Interviewer: The target is an Enterobacterales protein with a lysozyme inhibitor LprI-like N-terminal domain, possibly shown here only in part: MRRILAVILLYSSFSHSADICHNITTSDQVASCSESKKDLADEYLNKQYSALLSKVNSAYMNDEFLKQEFVKNIKVAQRDWIKFRDSNCQLYSFQIDNKSPAYQTTFNECVAKMSEARGKELAELSGNI

The starting binder is a nanobody, numbered sequentially along its chain: QVQLVESGGGLVQAGGSLRLSCAASGIILKNVDVAWYRQDPGKQRALVARIEVDGSTNYDDSVKGRFTISRDNAKNTVHLQMNSLKPEDTAVYYCNAESPFSKRQYWGQGTQVTVSS

In silico complex, binder last:
């Protein structure tokens, strides 16, 4: 009984988390699913960014100058990375009609992939502190 | 689904205080920038106070020294402590959450603050 309930809950959670990406029949639905993937990758990136800032604050609690410099450098790096990400993803969607749902899909999947990869990079940096 | 719910608005006499609260579900507020905006009738929403993921804060000049934004990560809430209230502080106040990278925004429904003379 517990295993059946756990399987049902996992199946329900899995179905619920994939509801917008399940039973896709139109280009608009593909684009909406890509938006969900981008949002999930963004949540992951935000989590890793927040965790990195927290780690710097605790690791450098006794050196306010280095703490502020490290936080400043992290923010600069992220600002530059965002500009690169958006420009890079525009390249991947350049040849697609920007009124087409396929444009949104291509751009969003590029952003999702880069954002997930960036989150892993920030997690690695956090682990080296 | 992301939901932001404001509370703590109401009617108060000039010189009084109010504490606005923004409770969130479906989003973790410590991972995003959170702000309070105000809206006057017929005008666009204007920034009142912001707290960023790194803890830095920004205030509109008209509220500096009177208002304080703070984050309670354990309760997944953000507060705006409003002291020394003036009639010109009368407005609808909105909670806003913004992803620092995607710039996706989420808005609450607003809470009315009315400051009487």
């Amino acid at each position: 009984m517990r295993r059946i309930l756990a399987v049902i809950l996992l199946y329900s959670s899995f179905s619920h988390s994939a509801d917008i990406c399940h039973n896709i029949t139109t280009s608009d639905q593909v684009a909406s699913c890509s938006e969900s993937k981008k949002d999930l990758a963004d949540e992951y990136l935000n989590k890793q960014y927040s965790a990195l800032l927290s780690k710097v604050n605790s690791a450098y609690m006794n050196d306010e100058f280095l703490k502020q410099e490290f936080v400043k450098n992290i923010k600069v790096a992220q600002r530059d990375w965002i500009k690169f990400r958006d420009s890079n993803c525009q390249l991947y969607s350049f040849q697609i009609d920007n009124k087409s749902p396929a444009y949104q899909t291509t751009f969003n999947e590029c952003v999702a992939k880069m954002s997930e990869a960036r989150g892993k990079e920030l997690a690695e940096l956090s682990g080296n502190i | 689904q992301v939901q932001l719910v404001e509370s703590g608005g109401g009617l108060v006499q000039a010189g009084g205080s109010l504490r606005l609260s923004c409770a969130a579900s479906g989003i973790i507020l410590k991972n995003v920038d959170v702000a309070w905006y105000r809206q006057d009738p017929g005008k666009q929403r204007a920034l009142v106070a912001r707290i960023e993921v790194d803890g830095s804060t920004n205030y509109d000049d008209s509220v500096k020294g009177r208002f304080t934004i703070s984050r309670d990560n354990a309760k997944n809430t953000v507060h705006l402590q409003m002291n020394s209230l003036k009639p010109e502080d009368t407005a609808v106040y909105y909670c806003n959450a913004e992803s620092p990278f995607s710039k996706r925004q989420y808005w609450g429904q607003g809470t009315q603050v009315t400051v009487s003379s």

Where do they meet?

Designer: On a helical surface of the target, with acidic D39 and D42, polar N46 and S50, hydrophobic L45, Y49 and I82, and basic K75 and R85. All of the nanobody's binding loops, CDR1, CDR2 and CDR3, reach it. The structures and every effect on binding are computed, not measured.

Interviewer: What does K30->Q do in CDR1?

Designer: Predicted binding is greatly reduced. The binder's K30 only grazes target S50, yet with glutamine there is no reliable pose. So faint a contact doesn't explain the loss.

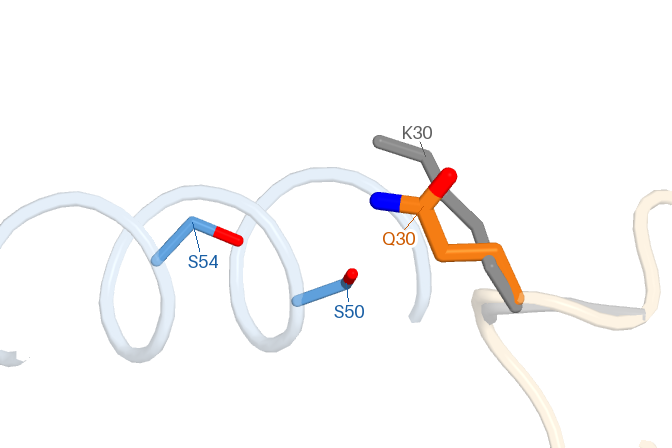
K30->Q overlaid on the earlier pose near S50 and S54, with the old side chain gray, the new one orange and target residues blue. These views use one predicted model apiece and draw its polar contacts as dashes; a bond that most other predictions lack is treated as absent in the text.

Interviewer: What about S99->N with R104->K, both in CDR3?

Designer: The modelled interaction gets much weaker. Originally, S99 hydrogen-bonds to target D42 and N46, while R104 forms a salt bridge with target D39. The variant has no dependable placement, and this trial cannot separate the edits.

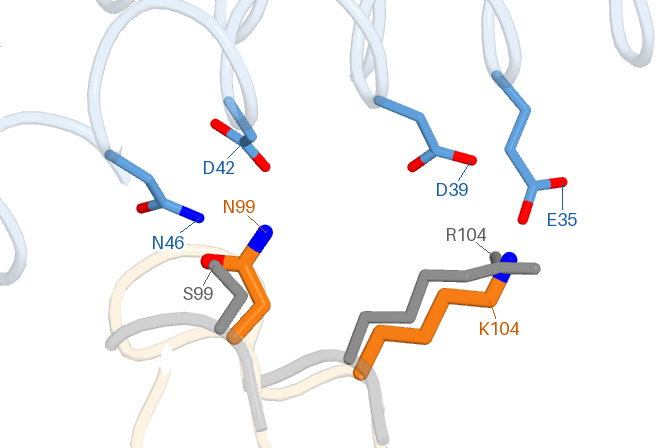
S99->N and R104->K beside target E35, D39, D42 and N46.

Interviewer: And E98->M, in the same loop?

Designer: That is expected to enhance affinity, and it joins the best design so far. Neither side chain steadily touches the target, so the contacts give no explanation. Removing a negative charge from a loop facing aspartates might help indirectly.

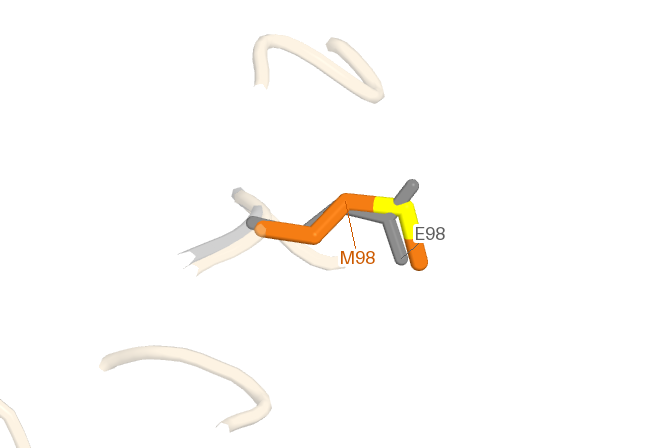
E98->M, with no target residue close enough to draw.

Interviewer: How does E52->Y fare in CDR2?

Designer: Predicted binding drops sharply. The binder's E52 forms a salt bridge with target K75, and the tyrosine variant cannot be placed with confidence. Losing the negative partner for that lysine is a likely cause.

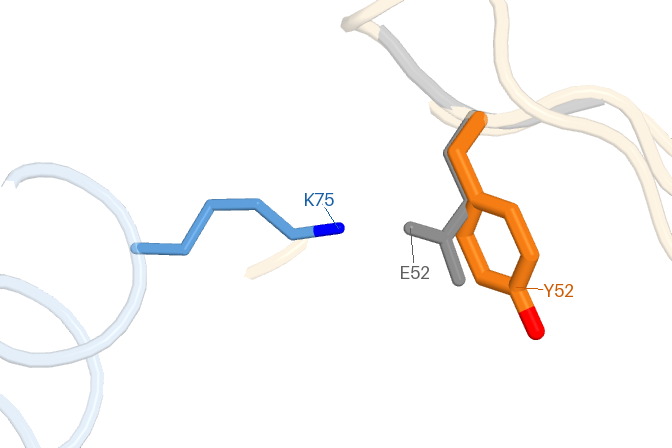
E52->Y overlaid on the earlier pose beside target K75.

Interviewer: What happens with F101->V in CDR3?

Designer: It is expected to reduce affinity greatly. The binder's F101 lies against target L45, Y49, Q78 and I82, and its backbone hydrogen-bonds to R85. Valine yields no convincing pose. Although hydrophobic, it is probably too short to span that patch.

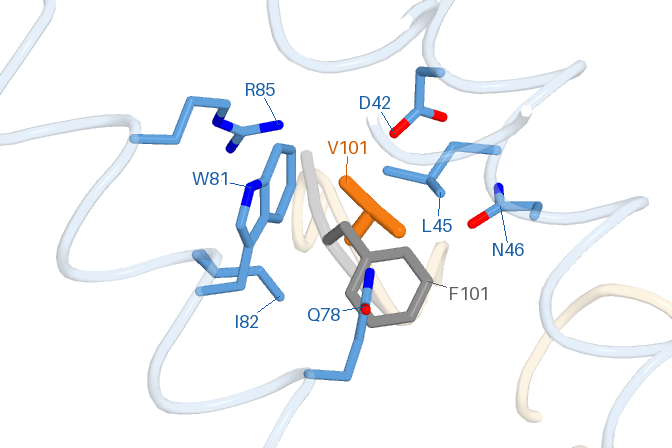
F101->V among target D42, L45, N46, Q78, W81, I82 and R85.

Interviewer: And S99->K together with P100->Y?

Designer: The modelled interaction becomes far weaker. Binder position 99 trades its hydrogen bonds to target D42 and N46 for a salt bridge with E43, and position 100 shifts its packing from N46 to Y49. The binder's F101 gains target N46 and W81, but its S102 loses all contact with D42. The new contacts seem a poor exchange for that network, though neither edit can be singled out.

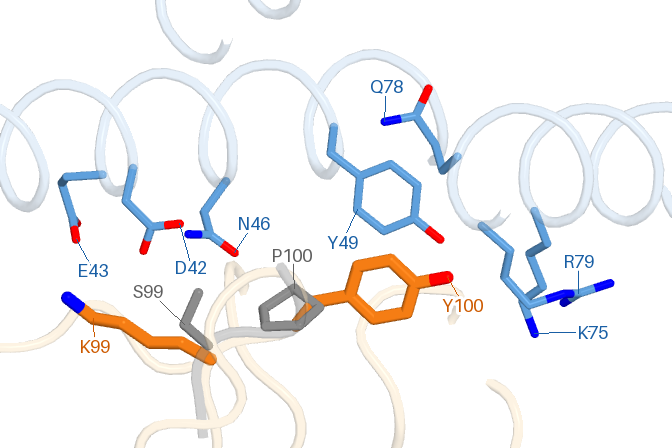
S99->K and P100->Y with target D42, E43, N46, Y49, K75, Q78 and R79.

Interviewer: What comes of V53->D in CDR2, combined with S99->N?

Designer: Predicted binding is heavily reduced, and the pose becomes uncertain. The binder's V53 rests on target Y49, S50 and L53, a largely nonpolar spot where a charge could be costly. But S99, with its hydrogen bonds, is replaced too, so the aspartate's share is unknown.

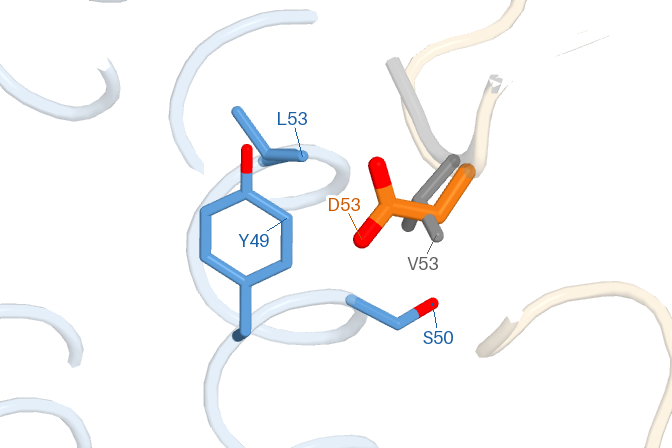
V53->D overlaid on the earlier pose near target Y49, S50 and L53.

Interviewer: And V53->W by itself?

Designer: A large fall in affinity is expected. Valine's fit against target Y49, S50 and L53 gives way to no trustworthy pose. Tryptophan keeps the hydrophobic character, so its bulk is a plausible problem.

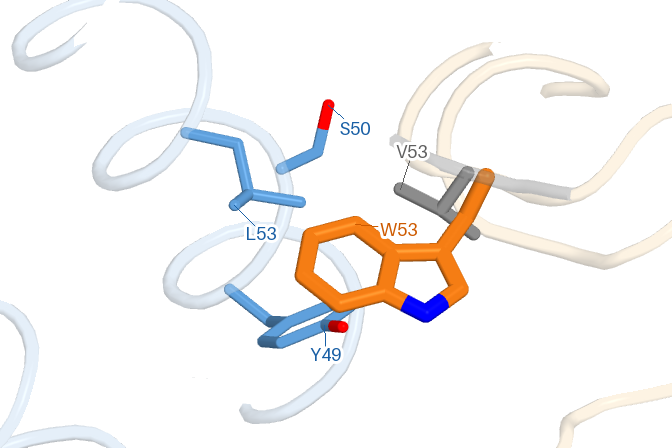
V53->W overlaid on the earlier pose near target Y49, S50 and L53.

Interviewer: What does N58->D do in CDR2?

Designer: Predicted binding is improved, and the edit is carried forward alongside M98. Binder position 58 has no lasting target contact before or after. The added charge may act at a distance, but the contacts don't account for the gain.

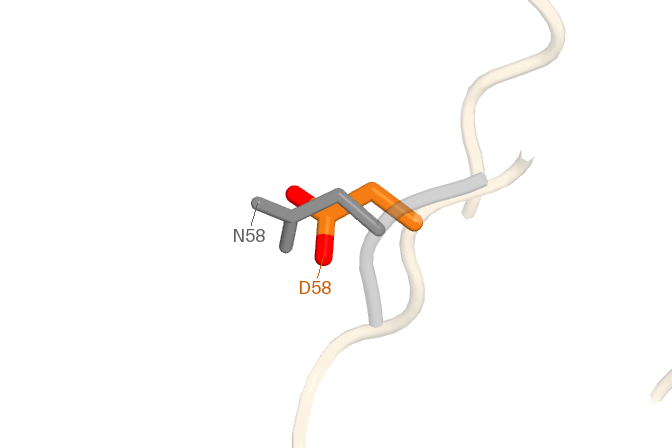
N58->D, with no target residue within drawing range.

Interviewer: How about N31->T in CDR1?

Designer: The modelled interaction weakens greatly. The binder's N31 leans on target N46 and hydrogen-bonds to S50. Threonine holds no steady contact, and the nanobody shifts position. Its shorter, branched side chain probably cannot stand in for the amide.

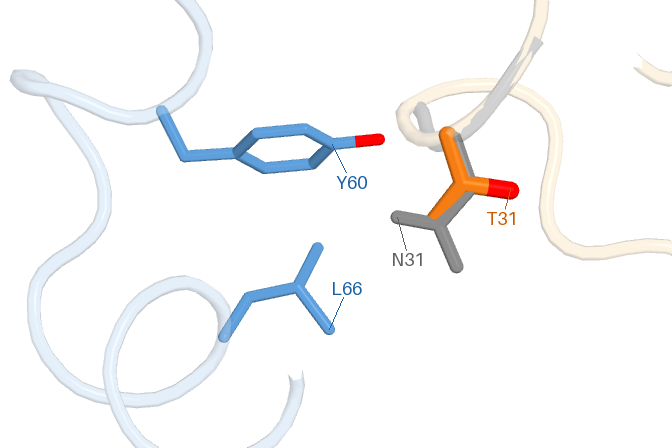
N31->T, with the earlier binder overlaid on the new pose and target Y60 and L66 drawn.

Interviewer: What about I28->T in CDR1 with R104->K?

Designer: The modelled interaction gets stronger, so both enter the best design so far. Binder position 28 makes no steady target contact either way. R104, by now bridging to target E35 and D39, becomes a lysine that packs against D39 and keeps only that salt bridge. Lysine seems adequate there, but the gain could come from either edit.

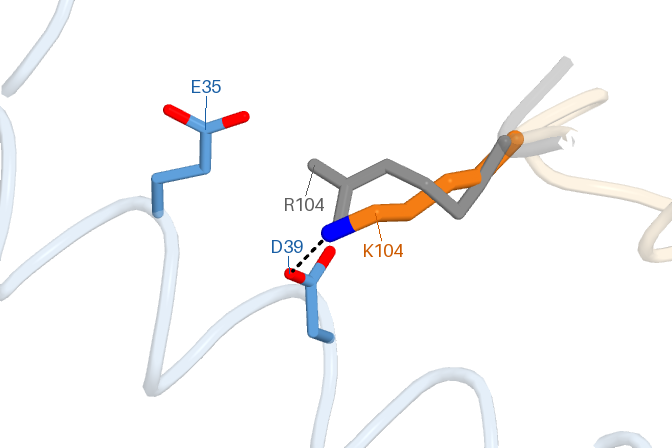
R104->K beside target E35 and D39.

Interviewer: How does F101->L turn out?

Designer: Predicted binding is much reduced. Leucine still touches target L45, Y49, Q78 and I82, but the backbone hydrogen bond to R85 disappears. Elsewhere in the binder, P100 gains packing on target Y49, while V53 loses it, and S102 and K104 stop packing on D42 and D39. With valine also faring badly, the flat ring may be what seats the loop.

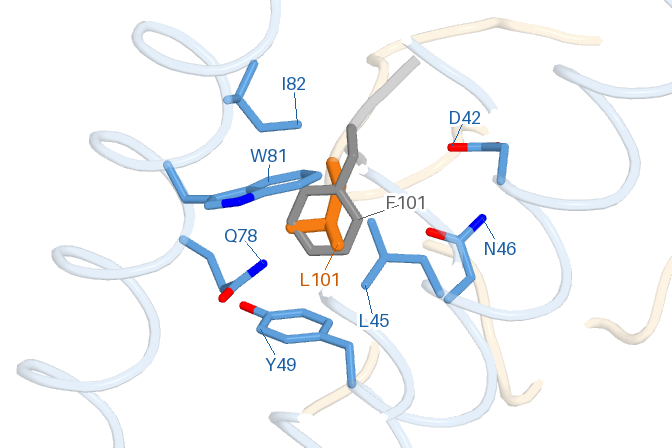
F101->L among target D42, L45, N46, Y49, Q78, W81 and I82.

Interviewer: And S99->N alone?

Designer: It is expected to reduce affinity severely. Serine's hydrogen bonds to target D42 and N46 give way to an unreliable pose. This edit could therefore account for the losses in both earlier pairs containing it. Asparagine can hydrogen-bond too, so the site probably needs serine's small size and geometry.

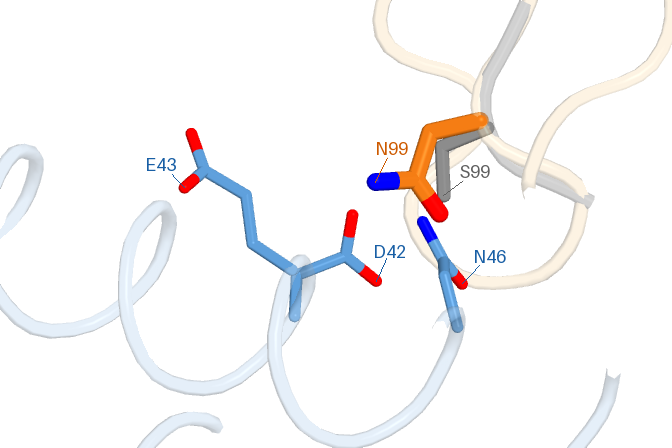
S99->N overlaid on the earlier pose near target D42, E43 and N46.

Interviewer: What do D54->S in CDR2 and K104->H do together?

Designer: Predicted binding is reduced. The binder's D54 packs against target K75 and forms a salt bridge with it; serine offers only a hydrogen bond, as does the binder's S56 now. Mostly neutral histidine loses lysine's hold on target D39. Either lost charge pair could be responsible.

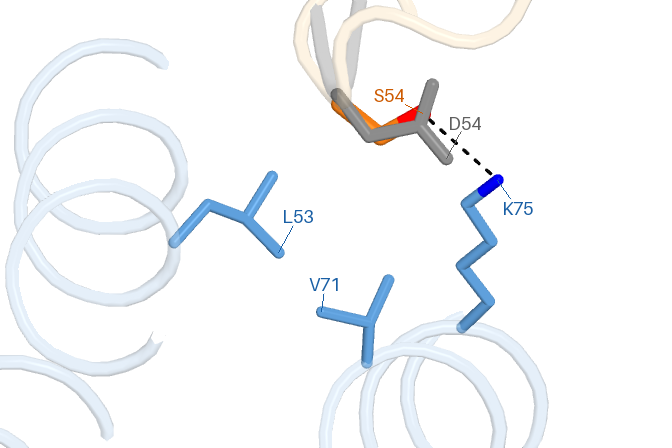
D54->S near target L53, V71 and K75.

Interviewer: What is the result of F101->K?

Designer: The modelled interaction is far weaker. Phenylalanine's packing is replaced by no credible pose. A flexible, charged chain presumably suits the patch around target L45 and I82 poorly, especially with positive R85 nearby.

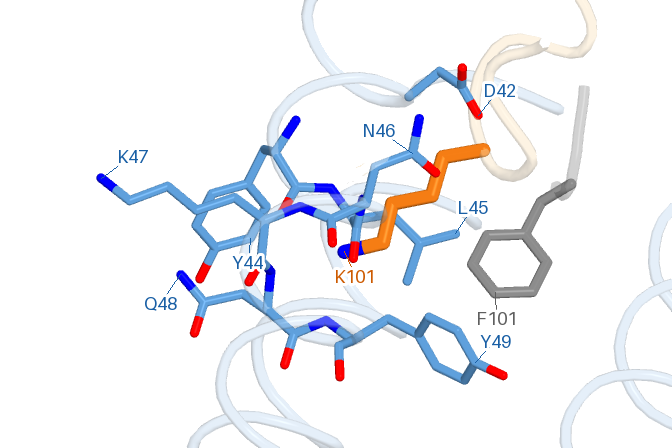
F101->K overlaid on the earlier pose with target D42, Y44, L45, N46, K47, Q48 and Y49.

Interviewer: And D54->Y?

Designer: That is expected to reduce affinity. Tyrosine leaves target K75 and lies against target L53, S54 and N57 instead. The new packing apparently fails to repay the lost salt bridge, which fits the serine variant too.

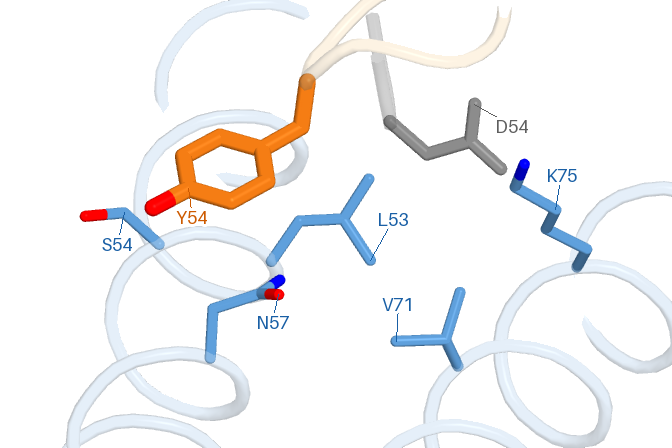
D54->Y with target L53, S54, N57, V71 and K75.

Interviewer: What about E52->H with S102->N in CDR3?

Designer: Predicted binding falls steeply. Histidine loses the salt bridge to target K75. The binder's N102 keeps packing and side-chain hydrogen bonding to target D42 and adds a bond to R85, but loses the backbone bond to D42. The missing negative charge echoes E52->Y, though either edit may contribute.

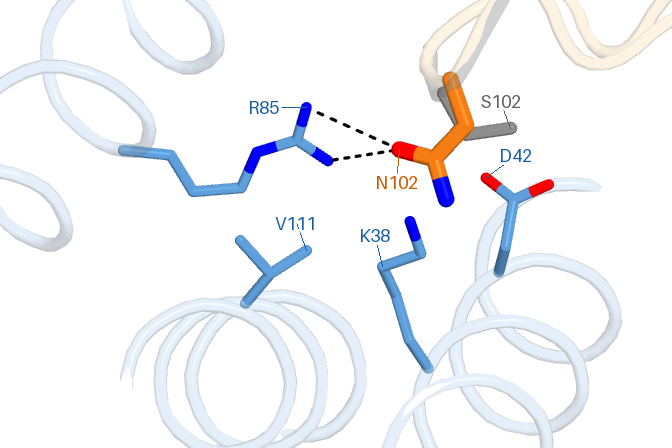
S102->N with target K38, D42, R85 and V111.

Interviewer: Which design is best overall?

Designer: The one carrying I28->T, N58->D, E98->M and R104->K. Its predicted binding is greatly improved over the start, and its interface is modelled with confidence: QVQLVESGGGLVQAGGSLRLSCAASGITLKNVDVAWYRQDPGKQRALVARIEVDGSTDYDDSVKGRFTISRDNAKNTVHLQMNSLKPEDTAVYYCNAMSPFSKKQYWGQGTQVTVSS

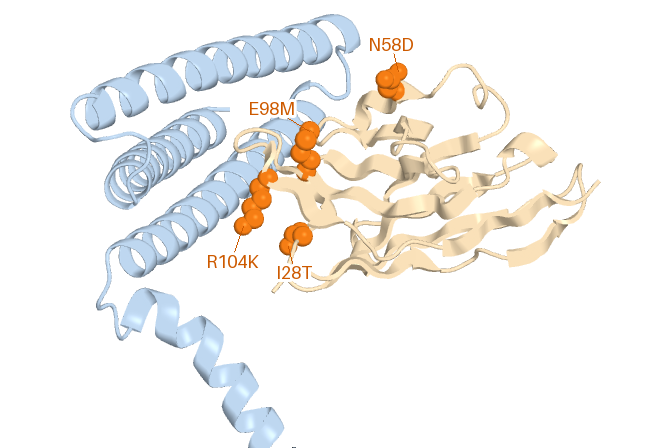
The final complex, with the target pale blue, the binder pale orange and side chains that differ from the start as orange spheres.

Interviewer: So what does this target want from a binder?

Designer: The predictions favor a CDR3 with aromatic F101 against target L45, Y49, Q78 and I82, and small S99 hydrogen-bonding to D42 and N46. The binder's P100 and S102 support that arrangement, and positive K104 meets target D39, though none of these is edited in isolation. In CDR2, they favor acidic E52 and D54 around target K75, with compact V53 on Y49, S50 and L53. In CDR1, they favor N31 against target N46 and S50, and keeping K30 for reasons that remain unclear.

They argue against replacing the ring at binder position 101, enlarging 53 or 99, or giving up the charge pairs. Each predicted gain involves an edit outside the steady contacts, so the model favors preserving this core and varying the positions around it.